The binder covered a patch of strands and flanking loops on a DUF3577 domain-containing protein from an unclassified Limnohabitans. The strands presented methionine, isoleucine and aromatic side chains interspersed with lysines, while the loops were richer in glycine, serine and charged residues. All the structures here were computed, and every statement about binding is a prediction drawn from a modelled interface rather than a measurement.

Target sequence: MSEINTQSSANASNSAKQQGNNYVDMHTMGIGYLSRVREVPVRKGKPFVSCSISGFHGEKGVEDGMTFVPFDVKAASAQAHDVLKQFETQANDRDCKVMIKFRIGDQYIDTYRVTRGDRAGQIGYVLKGRLLQVTHVWIKAAGQSSYALAYEKPAAQPETPAQAPQADGTNG

Starting binder, an 84-residue minibinder: GEEEFDFDNLPESVQEFFFMASAELDEDESDDGSFEDSARDAIERLLDNPSIPRSFNLPPYSRSQLIRYFLEYLRYVRFRRFRR

Structure prediction before any mutation:
């Protein structure tokens, strides 16, 4: 017969932390500038779409307050691919600013030698990875003084609303 | 009541919005009165399109509160930066 523990049948809230989707992958979510959207041909297989993202980064009370983290990513979902293609013209137009809210996974540091500018000869770095999702696109078009929301991903509707009786205080 | 803005506990949505506004500022504006005018102009351009702050799901701050908080945030960050 069953060794089914009665606590497993009555209290499911504890099992949720064991199913965390982030166990397998580390994801970076952020906001930043989108640029250099392009198809990258390969000798075998289909071309893929890649882009650059200058991710905003900053901490209160630190020296600069805000800096940019360079990402070089490829679209890794149909949603990300379609958003990149939809805004490729604007992202590649130097007179437009395209800002996105993004999710990146499978990141790793790649290094290179800077060949131009004041830092020539120094080691540069870029985070490479897979663009999993773009939830928002804001565009300031040439000659405009403000951004407009150009894309917002429809929200997924998880069916675990917080109105269940398990408010935060029952279990740590 | 007092409406003190807690710089150490900014909601993430406000922080992201202020990052967007800060990204519109040029590096090292003068710290005379023109810096505040430039900062105000930057955030006002974002607020002029209501879909922008709505897309960040901000707390229900008024336009004037957001502008004041942004300017206070920038003074706080710049003050600490110059002391270093």

In the starting model, the binder's helix 1 laid F19 against target F56 and M20 against target M99 and W138, while E16 and E24 formed salt bridges with target K101 and K140. R45 in helix 2 hydrogen-bonded to the backbone of target S145. From helix 3, I52, S55 and the binder's own F56 covered target I31, W138, A148 and L149.

The first variant, A23M in helix 1, ranked about level with the starting design. The alanine had only grazed target Y33 and M99, whereas methionine reached target Y33, F56, M66 and F68, and binder S51 also picked up target L149. A flexible, nonpolar side chain could evidently fit among those rings, but the added contact brought no predicted benefit, so it was not kept.

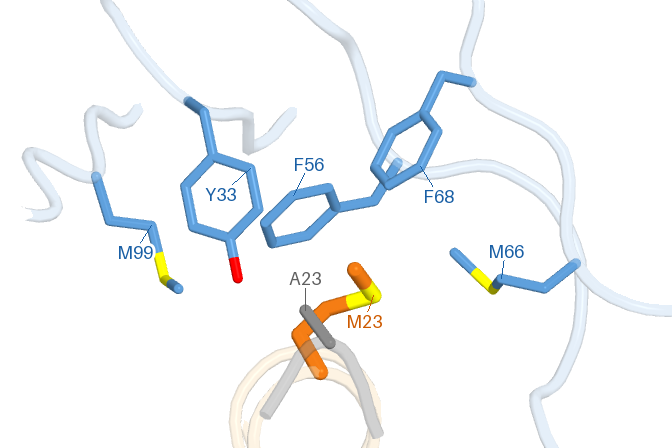
A23M near target Y33, F56, M66, F68 and M99, with the old side chain in gray, the new one in orange and target residues in blue. Throughout, dashed lines are the polar contacts of just the one model drawn; the description keeps to bonds found in a majority of the models.

Combining A23F, R45H and V77L gave a variant that was less likely to bind, by the model. It could not be placed reliably on the target. Phenylalanine may have been too rigid for the space at 23, and histidine may have been too short to keep R45's hydrogen bond to target S145. V77, in helix 4, had no consistent contact to lose. The three effects could not be separated.

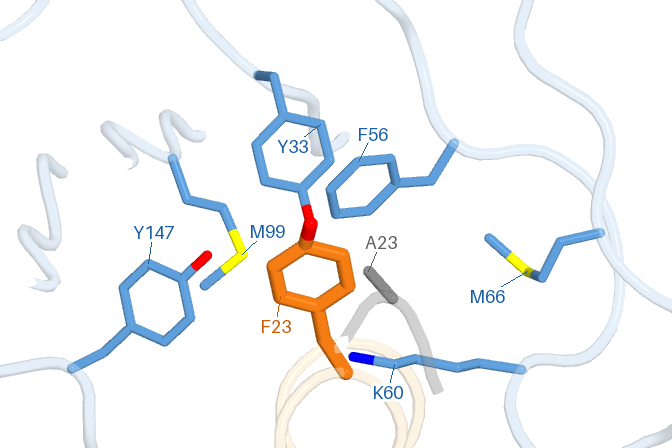
A23F, shown with target Y33, F56, K60, M66, M99 and Y147.

R80L, in helix 4, left the modelled interaction essentially unchanged. The arginine had just brushed target G61. Leucine lay along the target loop at K60, G61 and V62, and binder V77 gained a contact with target G65. Nonpolar contact with this probably flexible loop seemed to be worth little, and the starting design stayed in place.

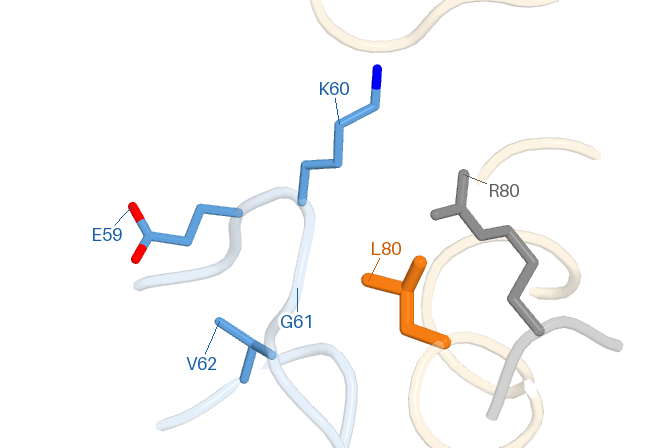
R80L beside target E59, K60, G61 and V62.

With E16Y in helix 1, the binder was predicted to bind more tightly. The glutamate's salt bridge to target K101 gave way to a tyrosine that rested on target G30, I31 and K101 and hydrogen-bonded to the backbone of target M29. The pose shifted, and binder F19 now reached target I31 too. Glycine has no side chain, so a flat ring can lie close to the strand there, which plausibly outweighed an exposed ion pair. This became the best design so far, and the following variants were built on it.

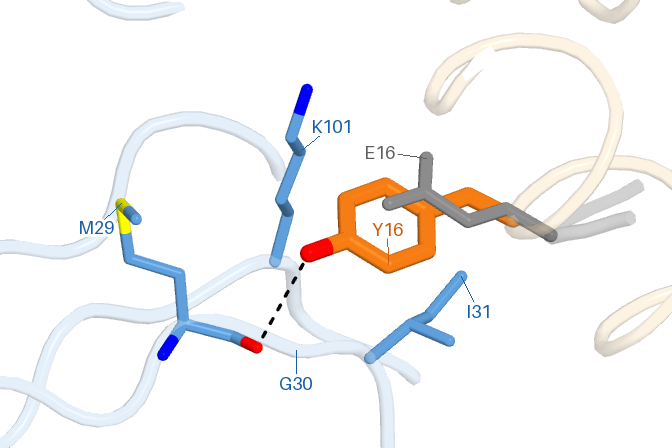
E16Y with target M29, G30, I31 and K101.

Changing that same position again, Y16Q, made the modelled interaction weaker. Glutamine still touched target I31 and hydrogen-bonded to K101, but it lost G30 and the bond to the M29 backbone, and binder F19 lost its contact with I31. Both glutamate and glutamine engaged the lysine and both fell short of tyrosine, suggesting that ring packing and the backbone bond mattered more than a polar partner for K101.

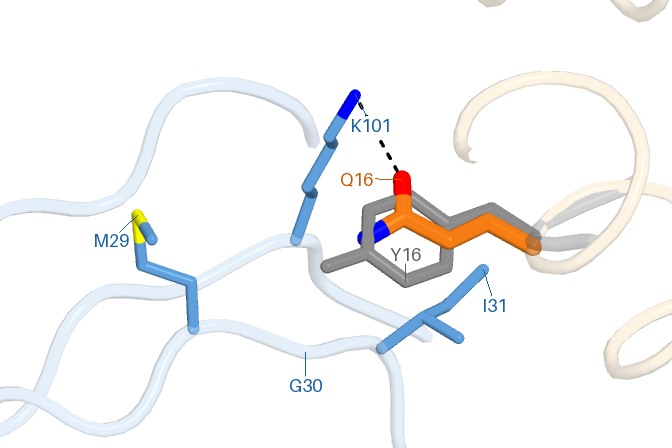
Y16Q with target M29, G30, I31 and K101.

D31Q, in the binder loop after helix 1, made no real difference to the ranking. Neither aspartate nor glutamine had a lasting contact with the target, so removing the charge had little to act on.

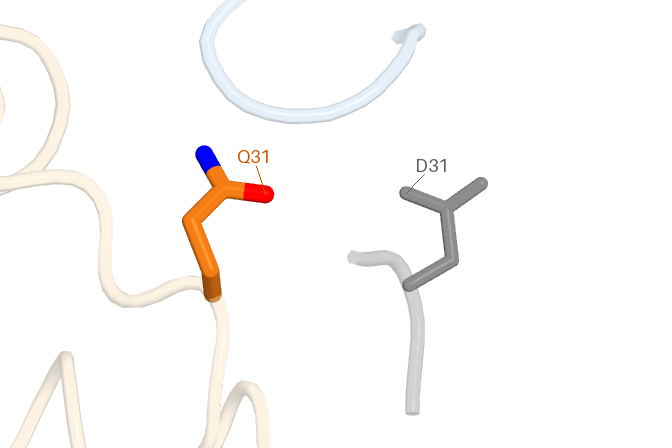
D31Q, with the old binder laid onto the new pose and no target residue close enough to draw.

Reversing the charge with D31R also produced a tie with the best design so far. The arginine found no regular partner, although binder R78 gained a contact with target V62. Position 31 appeared indifferent to charge, and the aspartate was retained.

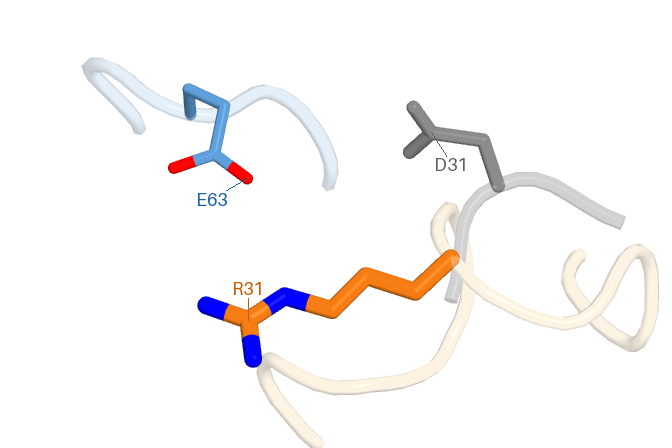
D31R and target E63.

Together, A23E, F56Y and V77P were predicted to destabilize the complex severely. The model no longer settled on a trustworthy pose, and each mutation had a plausible cost. A23E put a charge beside target Y33, M66 and M99. F56Y added a hydroxyl where the binder's helix 3 met the nonpolar surfaces of target I31 and W138. V77P put proline, which cannot donate a backbone hydrogen bond, into helix 4 where valine had been touching target E59.

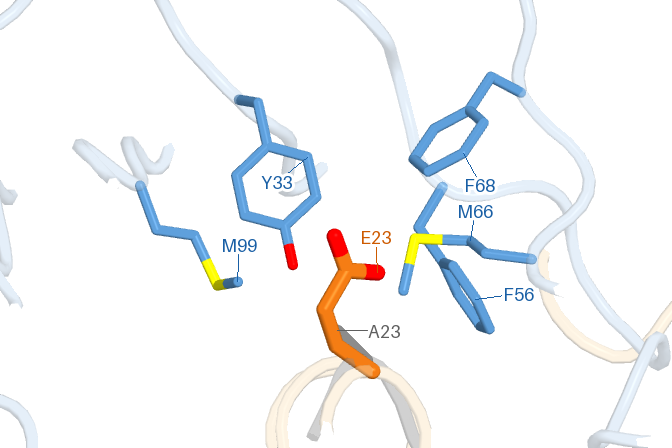
A23E near target Y33, F56, M66, F68 and M99, with the variant laid onto the earlier design's pose.

L25A, in helix 1, ranked lower than the best design so far. Neither residue touched the target consistently, and binder E27 actually gained a hydrogen bond to target Y33, contact with K97 and a salt bridge to K140. The contacts therefore did not explain the loss. The leucine may have been supporting the binder's own fold.

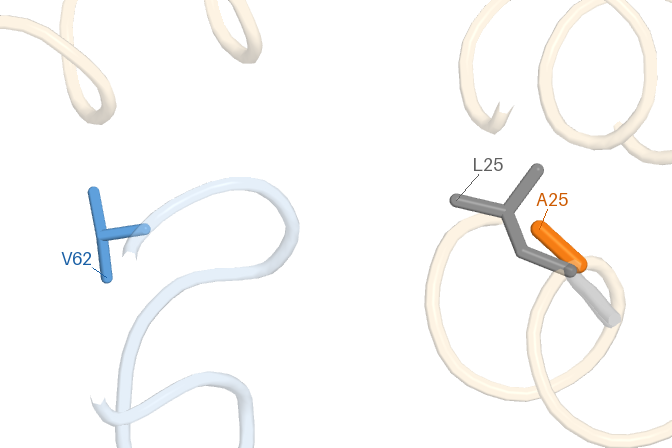
L25A and target V62.

After Y73Q in helix 4, the binder was predicted to bind much more weakly. The tyrosine had hydrogen-bonded to the backbone of target G58, and with glutamine there was no dependable docked structure. Glutamine can make hydrogen bonds too, but it is shorter and more flexible. The tyrosine's reach, and perhaps its packing within the binder, seemed important for holding this side of the interface.

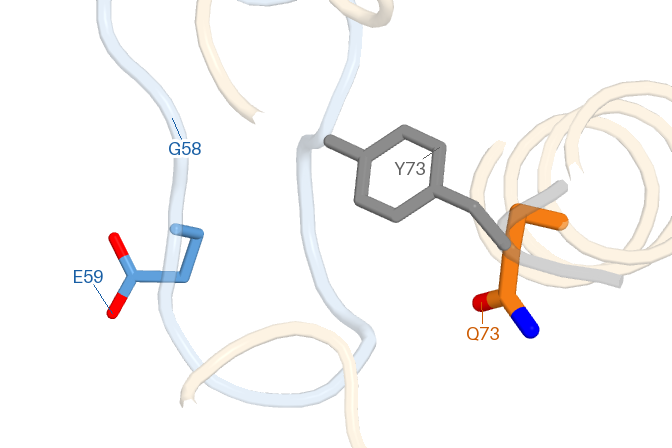
Y73Q with target G58 and E59.

A variant carrying A23L, E24P and E27Y, all in helix 1, ranked far lower. Its placement on the target was too uncertain to read new contacts from. E24 had made a salt bridge with target K140 and had both touched and hydrogen-bonded to Y147. Proline would remove those polar bonds and probably distort the helix, making it a natural suspect. Still, the bulkier residues at 23 and at the previously unengaged 27 may have contributed.

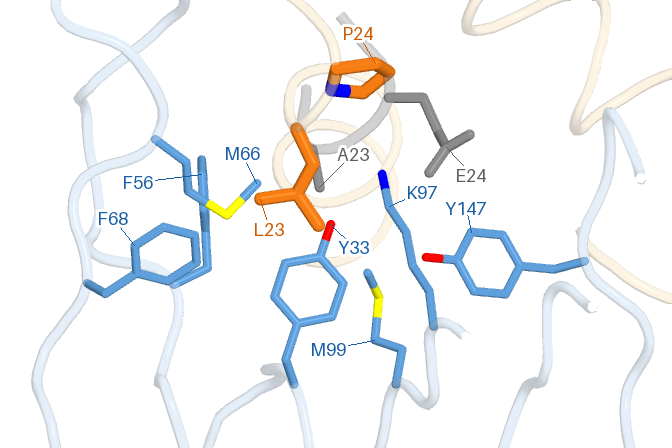
A23L and E24P among target Y33, F56, M66, F68, K97, M99 and Y147, with the variant laid onto the earlier design's pose.

L74R, in helix 4, weakened the modelled interaction. The leucine had made no regular target contact. Arginine reached target E59 but formed no salt bridge despite the opposite charges, and binder R45 lost its hydrogen bond to the S145 backbone. One possible reading is that replacing the leucine disturbed how the binder's helices sat together.

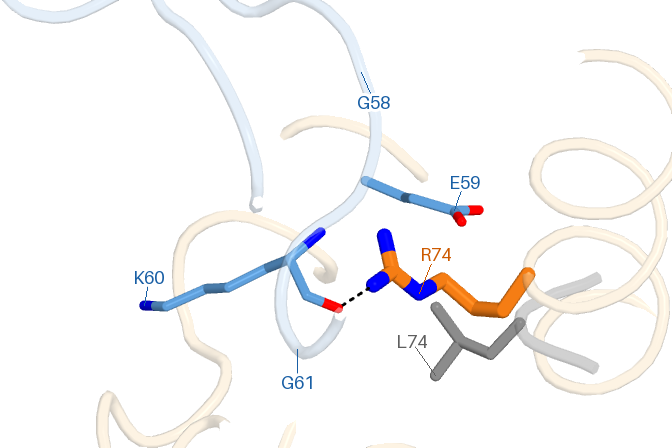
L74R beside target G58, E59, K60 and G61.

The prediction held roughly steady with E27I, near the end of helix 1. In this comparison neither side chain engaged the target consistently, so the added nonpolar surface apparently went unused. The glutamate stayed.

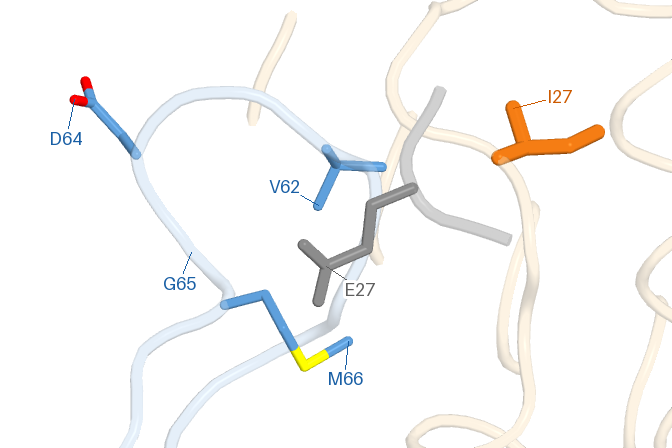
E27I with target V62, D64, G65 and M66.

A23V on its own was predicted to destabilize the complex. Alanine had lightly touched target Y33, M66 and M99, and with valine the model could not dock the binder convincingly. Size alone was an unlikely explanation, since the larger methionine had been tolerated, albeit in the starting design. Valine branches right next to the backbone and is a poorer helix former, so it may have crowded a spot that methionine could bend away from.

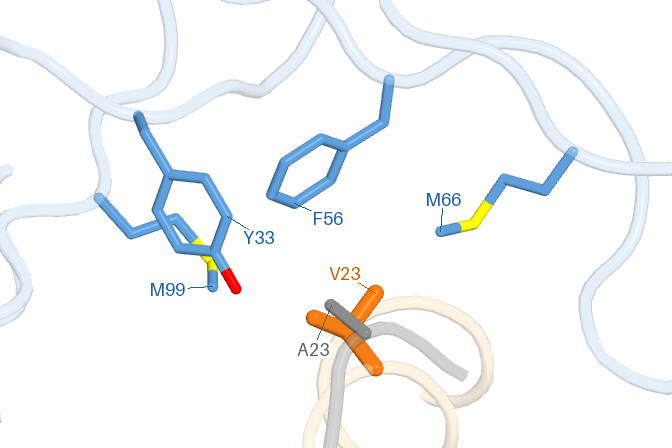
A23V near target Y33, F56, M66 and M99.

V77I, in helix 4, neither raised nor lowered the ranking appreciably. Isoleucine kept the valine's contact with target E59 and extended to K60. As with R80L, a little more contact along this loop did not register, and the E16Y design remained the best so far.

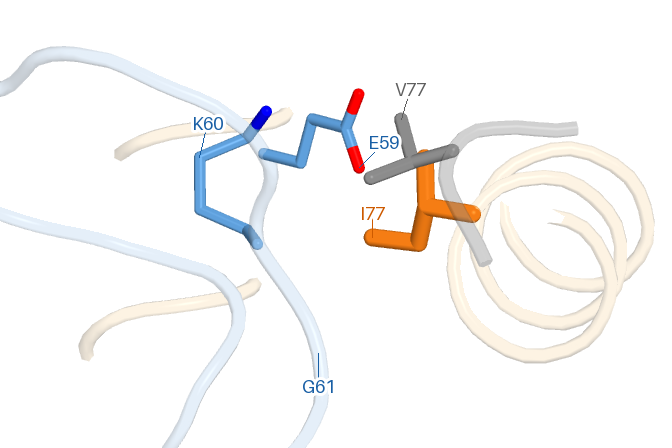
V77I beside target E59, K60 and G61.

With S22Q, E24M and D28E, in helix 1 and the loop just after it, the modelled interaction got much stronger. Q22 rested against target M66, which serine had only skimmed. M24 gave up the glutamate's salt bridge to target K140 and its hydrogen bond to Y147, lying instead against S146 and Y147. E28 came just within reach of K140, where aspartate had made no lasting contact. Nearby, binder D26 gained contact with target G65 and a hydrogen bond to the M66 backbone, and E27 hydrogen-bonded to target Y33. Methionine suits an aromatic neighbour, and the end of the helix seemed to seat more fully, but no single mutation could be credited. All three were kept.

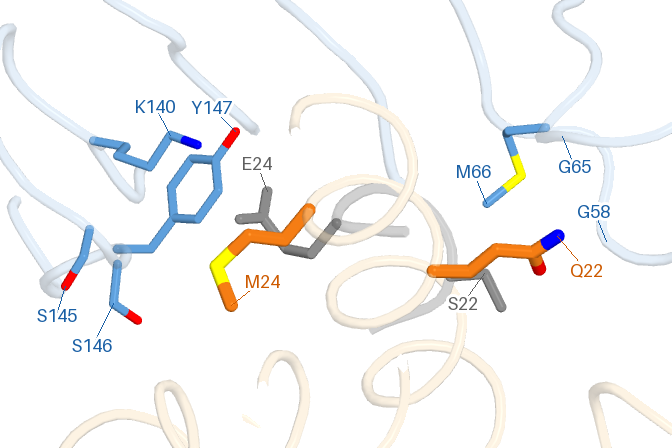
E24M and S22Q with target G58, G65, M66, K140, S145, S146 and Y147.

That variant was the best overall, carrying E16Y, S22Q, E24M and D28E. It ranked far above the starting design, and its interface was predicted with confidence. In its model, E27 had taken over the salt bridge to target K140 and the hydrogen bond to Y147, while binder M20, L46 and I52 also gathered around Y147.

Final sequence: GEEEFDFDNLPESVQYFFFMAQAMLDEEESDDGSFEDSARDAIERLLDNPSIPRSFNLPPYSRSQLIRYFLEYLRYVRFRRFRR

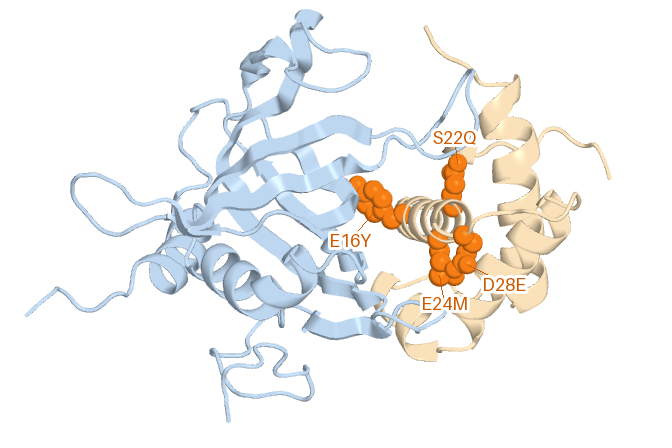
The whole final complex, with the target in pale blue, the binder in pale orange and side chains that differ from the start as orange spheres.

For this target, the predictions favor a nonpolar centre edged with hydrogen bonds, many of them to the target's backbone. The clearest preferences were for binder tyrosines at 16, lying over target G30 and I31 and bonding to M29, and at 73, reaching target G58. Binder F19, M20, I52 and F56 supplied the hydrophobic cover for target I31, F56, M99, W138 and Y147, with binder R45 and S55 adding hydrogen bonds, though none of these was tested alone. Around the end of helix 1, the model preferred Q22, M24 and E28 as a set, with D26 and E27 providing polar contacts.

The predictions also favor keeping binder position 23 as alanine, with methionine a tolerable alternative, and leaving L25 and L74 alone even though they made no regular target contact. They argue against valine at 23 and glutamine at 16 or 73, and, less directly, against prolines in the interface helices. Changing the charge at binder position 31 or adding nonpolar contact along target E59 to V62 offered no predicted gain.